# Minibinder mutations against a bacterial acyltransferase

The target is a bacterial acyltransferase.

Target sequence: MKYFWLIAYYGFAYHLPSTYSLSKLGLLSGRIRRFIFKRIAKKCGHHVNIERHAFFGKGFDIELGNYSDLGIDCHVPNDIKIGDYVMMGPKCYILPNDTHDISRLDIPMQQQGRITKPGRTIIGNDVWIGRQVLFTGGKKVGNHAVIAAGSVVCKDVEDYAIVGGNPIRVIRYRNK

Starting binder sequence: MKEFTSAEELRAYRLEQLEKRARKFGLSPEEVEVLRERIEIQVEAFDRLLKALEPDGYIAILIVDDNGSLSPKIVRPKKS

Structure prediction before any mutation:
Amino acid sequence: MKYFWLIAYYGFAYHLPSTYSLSKLGLLSGRIRRFIFKRIAKKCGHHVNIERHAFFGKGFDIELGNYSDLGIDCHVPNDIKIGDYVMMGPKCYILPNDTHDISRLDIPMQQQGRITKPGRTIIGNDVWIGRQVLFTGGKKVGNHAVIAAGSVVCKDVEDYAIVGGNPIRVIRYRNK
Amino acid sequence: MKEFTSAEELRAYRLEQLEKRARKFGLSPEEVEVLRERIEIQVEAFDRLLKALEPDGYIAILIVDDNGSLSPKIVRPKKS
């Protein structure tokens, strides 16, 4: 039952040491989090790394590819799709694809409710995400991209792009 | 938090830390090799980033956090 695995994850495995400690306990911790995460996620590849304090809500719709990470202290939506060979730095925050309705000007935005848009965040293959990157909801990151530390990804990222800043700008394409 | 601007300096630092930890915790040769492979992947990724940015004069800095995780930081071009 997936709820049993959520309790085991958030009550126990979530708190175990980071694999970056390079100790036997750190390595064991990574195997424990991976074992439990495989029983929660919709799809989970081989050799994934779920780091200490990775938060994904229920996560029943997450797809995580081979050799990919959920970084230390990350916060990702419960339906994120991540391809293969994705490196994720610590403290990345990926917003769900919803927002407050702001269309009315005659009442406070707090009172207008939320709009949930279709579309999940999708990150391709061979992506390097630096620390403390913020994603607004529903963004698509192409294959072979690099997102510099501290970037705000408020628009889609093309294949091979090296981006950085707030808002992100393309600094260079790796393939040009 | 440590910062590196050279892939070779990063490799030397990471391999030294791995060697110290392997002795301290009695890691098996298989455990060490897995960790070494991870280090080489990260170093290669950083080296490729440096090379990709070199034509425009951008500097990539690799940040090694206190918890050991790695993040790229890209800095404005140097003045000539």

All structures and binding effects here are model predictions, and experiments might show something different.

## Binder helix 1 and strand 3

The first candidate carries F25D in helix 1 with G68T and S71I in strand 3, and scores below the starting design, which remains the baseline. Neither binder can be placed reliably on the target, so contacts cannot explain the difference.

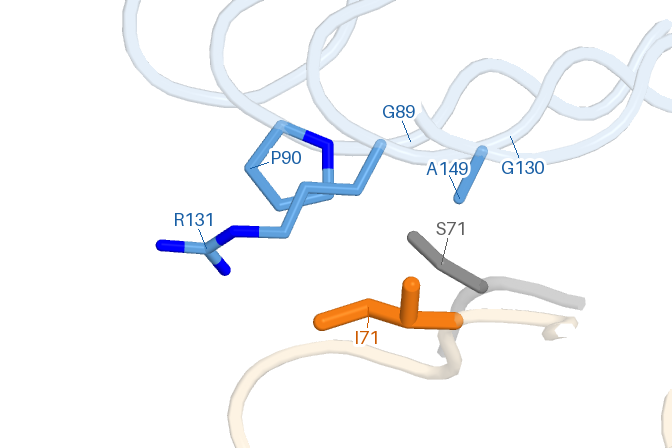
S71I near target P90, G130 and R131, with the old side chain gray, the new one orange and target residues blue. Dashes in these pictures mark polar contacts in a single prediction; the discussion ignores those that don't recur across predictions.

F25Q, F46A and P72V together also rank lower. They remove aromatic bulk from both helices and a rigid proline from strand 3, but the binding mode stays unresolved.

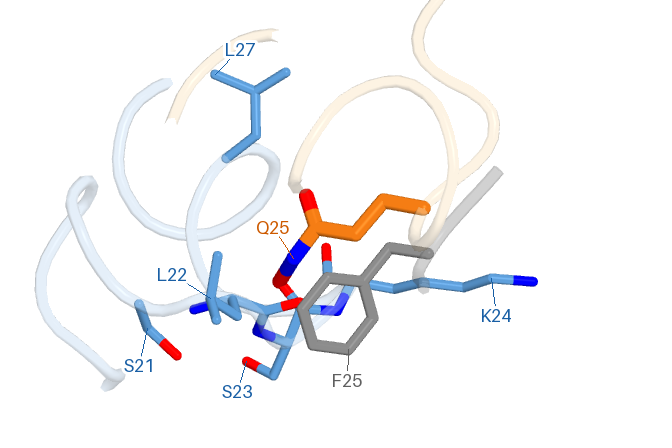
F25Q beside target S21, S23 and L27.

## Binder helix 2 and surrounding positions

Predicted affinity decreases with M1I, L18I, A45V and L62D. The last puts a charge at a hydrophobic position in strand 2, though no dependable pose links it to the loss.

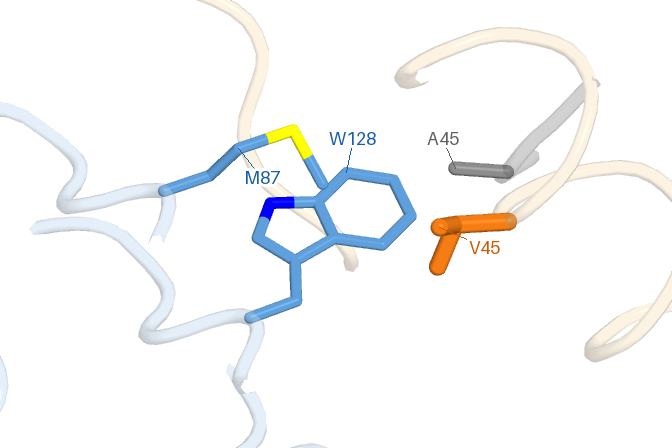
A45V near target M87 and W128.

A45L alone is expected to hurt. A larger side chain at this helix 2 position is not enough to settle the starting binder on the target.

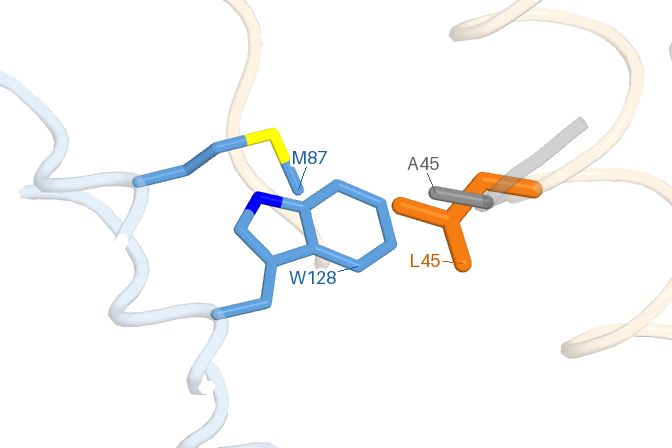
A45L near target M87 and W128.

The candidate with R21F, R38L and L53K scores below the baseline. Two helical arginines become hydrophobic and a leucine becomes charged, with no trustworthy contacts to separate their effects.

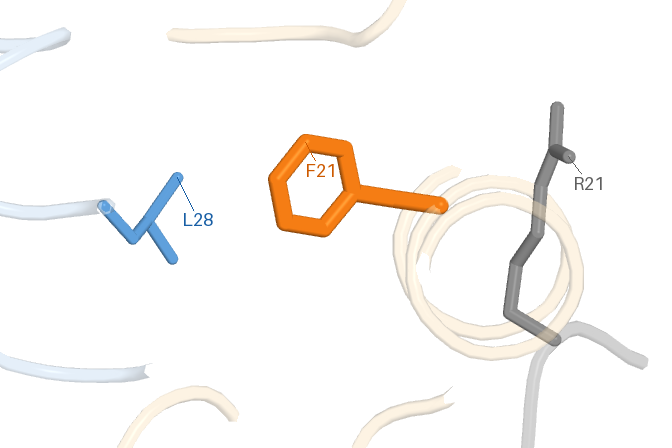
R21F near target L28, with the old binder superposed on the new pose.

Combining M1Q with S69V and S71L ranks lower. Strand 3 exchanges small hydroxyl groups for hydrophobic side chains, and the placement is still uncertain.

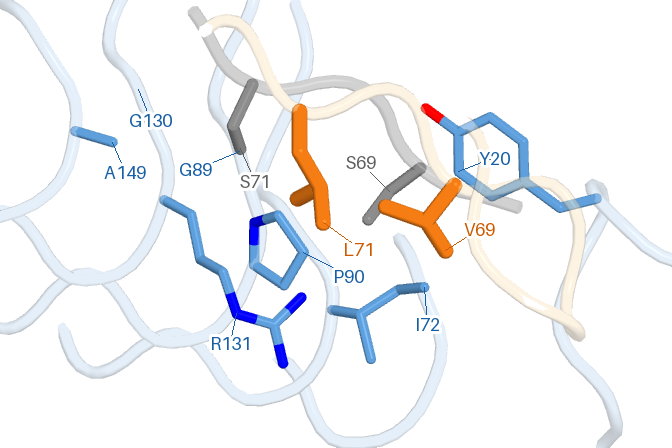
S69V and S71L near target I72, P90, G130 and R131.

Q42H leaves predicted affinity essentially unchanged. Replacing this helix 2 amide with an imidazole ring does not define an interface, and the starting design stays the baseline.

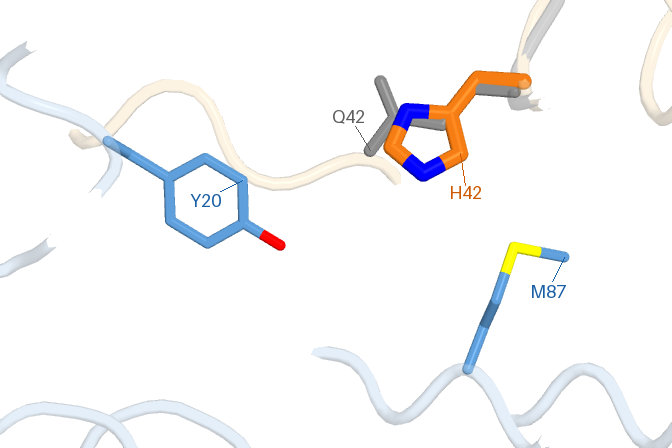
Q42H near target Y20 and M87.

## Contacts along the binder helices

With F25Q, L35E and R48E, the candidate scores above the baseline and replaces it. A credible pose emerges, in which binder Q25 hydrogen-bonds to the backbone of target T19, S21 and S23 and rests against target S23 and L27. An amide can satisfy exposed loop backbone in a way phenylalanine cannot. Binder E48 only grazes target R174, and E35 has no consistent partner. Q25 is a plausible contributor, but it also appeared in a lower-ranking combination, so the gain belongs to the set.

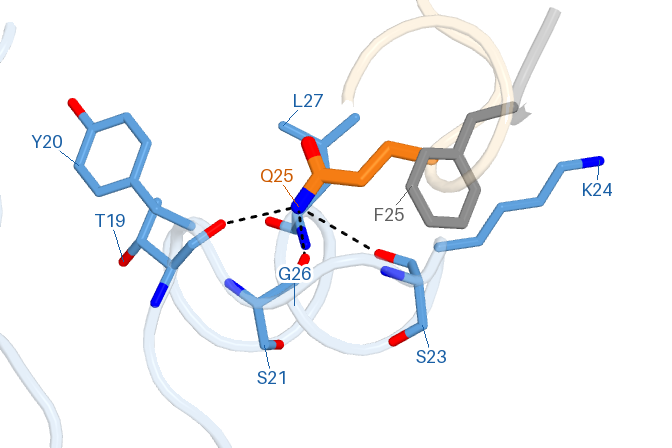
F25Q beside target T19, S21, S23 and L27, with the old binder superposed on the new pose.

Predicted affinity increases with A52L, L62I and N67D, and all are kept. Binder L52 preserves alanine's backbone hydrogen bond to target R172 and adds side-chain contact with target R172 and R174, whose aliphatic stems can suit a leucine. I62 lies against target W128, as leucine did. D67 still touches target I72 but brings a negative charge near target E51, and binder S69 loses contact with target P90. The added surface at 52 may outweigh these apparent costs, although it is not tested separately.

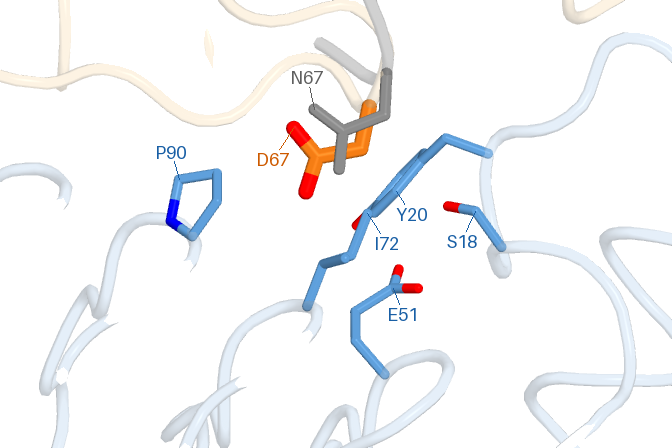
N67D among target Y20, E51, I72 and P90.

I41R, in helix 2, ranks higher and becomes the baseline. Neither side chain contacts the target consistently. Instead, binder R38 gains a salt bridge with target D69, and binder L27 meets target L27. The benefit therefore seems indirect, perhaps through a shift in how the helices sit.

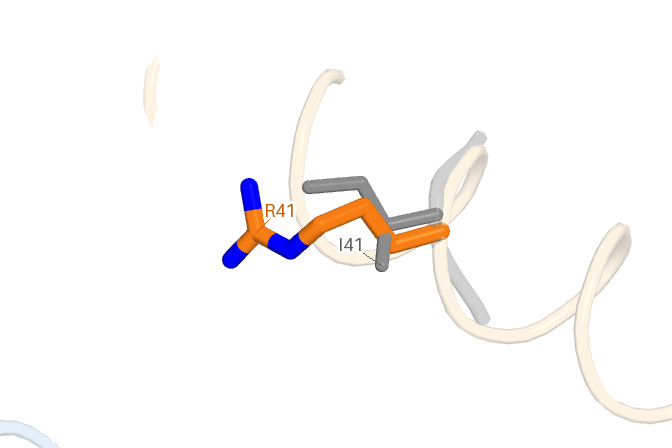
I41R, with no target residue near enough to be drawn.

## The binder strands and the target W128 patch

P72D scores far below the baseline. Binder P72 sat against target W128 and V146 and formed a backbone-to-backbone hydrogen bond with target A149; with aspartate, the pose is no longer reliable. A likely reason is the cost of burying a carboxylate against this hydrophobic patch.

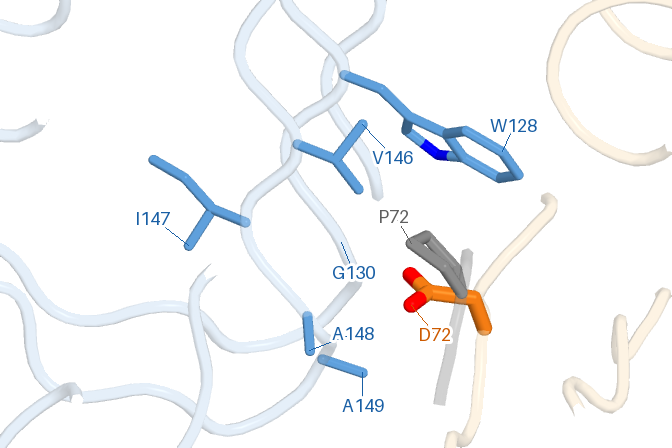
P72D near target W128, V146 and A149.

D65I, P72A and K73R together are expected to hurt greatly. Binder D65 had touched target P90 and formed a salt bridge with target R131, which isoleucine cannot make. Alanine at 72 offers target W128 less surface, while K73 had no lasting contact. The model cannot place this candidate with confidence, and the mutations' individual shares are unknown.

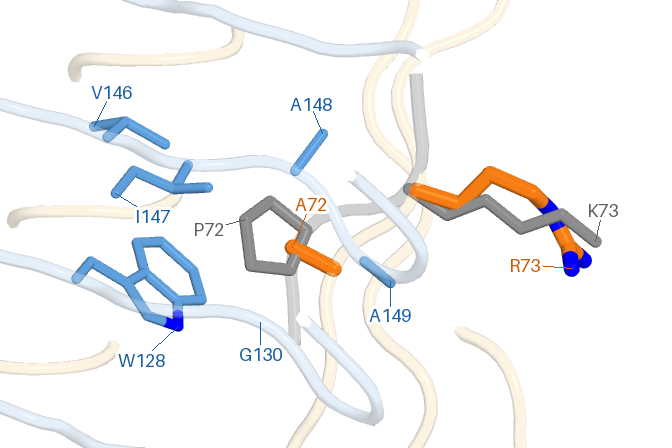
P72A and K73R near target W128, V146 and A149.

Predicted affinity decreases sharply with Q25F, L52A, P72V and K73A, and the binding mode becomes uncertain. The two reversions remove the amide that bonded to the target's T19–S23 loop and the leucine that lay against target R172 and R174. These losses could explain the result without either strand 3 mutation being responsible.

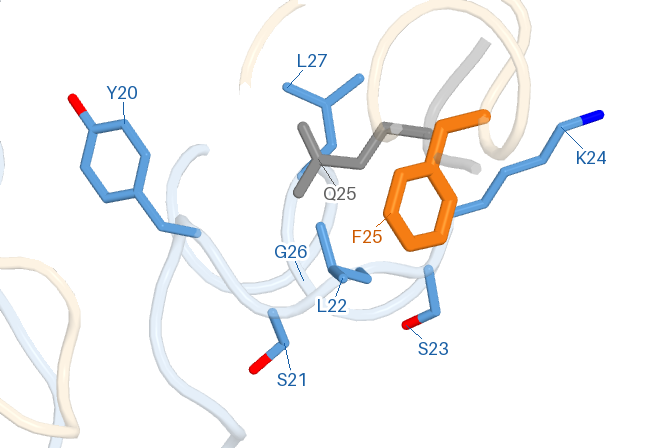
Q25F near target S21, S23 and L27, with the variant superposed on the earlier pose.

The candidate carrying Q25M, L52D, L70P and S71M ranks far lower, again without a settled pose. Methionine cannot reproduce the side-chain hydrogen bonds of binder Q25, and aspartate removes the hydrophobic surface at 52. Binder L70 had touched target W128 and bonded to it through the backbone, an arrangement proline may distort. Binder S71 had fitted against target G130 and R131 and bonded to the R131 backbone, where methionine may be too bulky. Any of these could contribute.

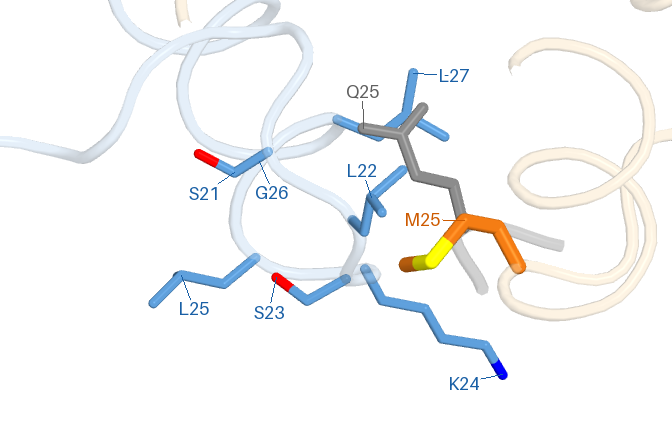
Q25M near target S21, S23 and L27, with the variant superposed on the earlier pose.

## Where binder helix 2 and the strands meet the target

L53A scores far below the baseline. Binder L53 only brushed target I171 and R172, and alanine loses that touch. Meanwhile binder L52 gains contact with target I162, and binder D67 is no longer close to target E51. These changes do not explain so large a drop; the leucine may support the binder's own fold.

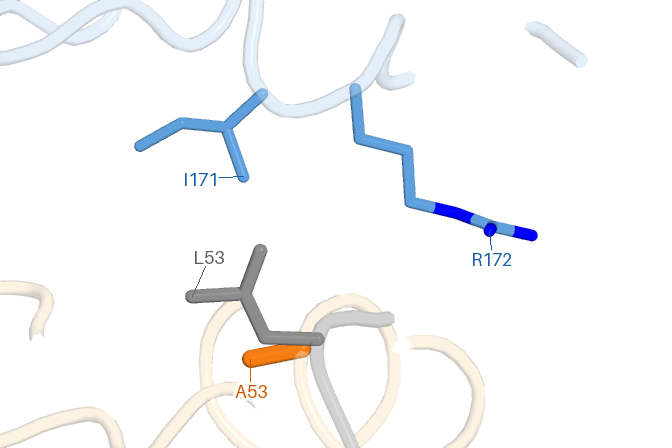
L53A near target I171 and R172.

E31T, E35S and P72A bring a large decrease in predicted affinity and leave the pose in doubt. Threonine gives up the salt bridge between binder E31 and target R31, whereas E35 was only marginally in contact with target Y20. Alanine again reduces the surface offered to target W128 and V146, though its effect is never isolated.

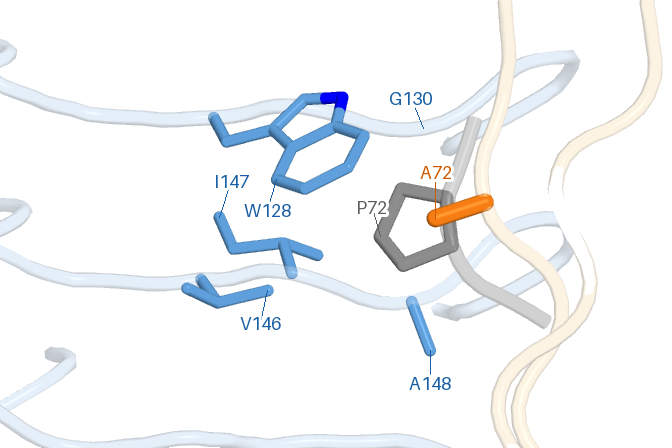
P72A near target W128 and V146.

E30D, A45L, I63Q and P72V together score above the baseline and are retained. Binder A45 hardly reached target W128, whereas L45 lies against both W128 and V146. V72 loses proline's contact with target V146 but keeps the W128 contact and the backbone bond to A149. Q63 only skims target R131 and A149, where isoleucine had rested on R131, and position 30 still has no regular partner.

Around these mutations, binder R41, L49 and S69 gain contacts with target Y85, V146 and P90, respectively. Binder R38 loses a hydrogen bond to target Y20, and binder D65 loses its close packing with target P90 and R131 but keeps the salt bridge. Fuller coverage of the hydrophobic patch plausibly drives the gain. A45L and P72V both appeared in lower-ranking candidates, so their value probably depends on the surrounding sequence.

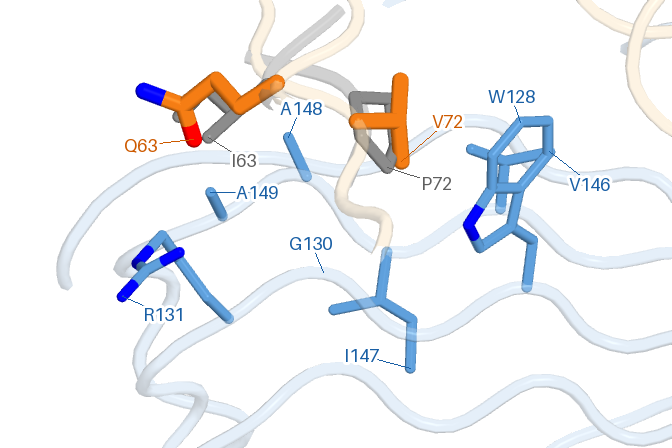
P72V and I63Q near target W128, R131, V146 and A149.

## What this target wants

This last candidate is the best overall, ranking far above the start with a confidently predicted interface. It carries F25Q, E30D, L35E, I41R, A45L, R48E, A52L, L62I, I63Q, N67D and P72V.

Final binder sequence: MKEFTSAEELRAYRLEQLEKRARKQGLSPDEVEVERERIERQVELFDELLKLLEPDGYIAIIQVDDDGSLSVKIVRPKKS

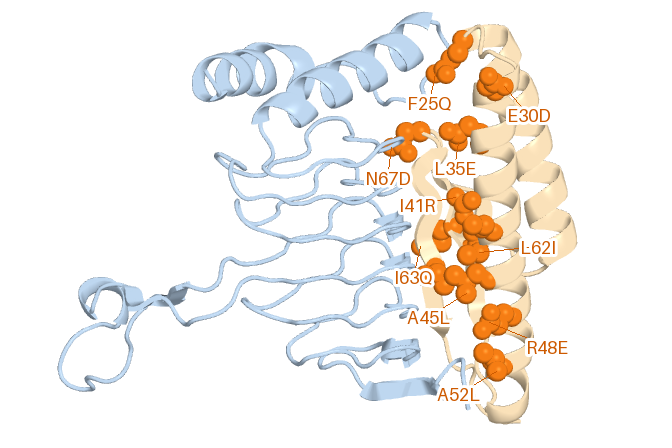
The final complex, with the target pale blue, the binder pale orange and side chains that differ from the start as orange spheres.

The predictions favor hydrophobic side chains around target W128 and V146, supplied by binder L45, L49, I62, L70 and V72. Proline or valine can serve at 72, where the backbone bonds to target A149. Leucine at 52 covers target R174, and leucine at 53 matters despite little direct contact.

Around this patch, the favored design uses polar partners: binder Q25 for the backbone of target T19 and S21, and a small S71 for the backbone of target R131. Acidic binder residues E31, E48, D56 and D65 pair with target R31, R174, R172 and R131, respectively, and binder R38 pairs with target D69. Arginine is preferred to isoleucine at 41.

The clearest changes to avoid are aspartate at 72 and alanine at 53, each expected to hurt greatly on its own. The predictions also argue against losing the amide at 25, removing the acids at 31 or 65, or placing proline at 70 or bulk at 71, although those changes are seen only in combinations.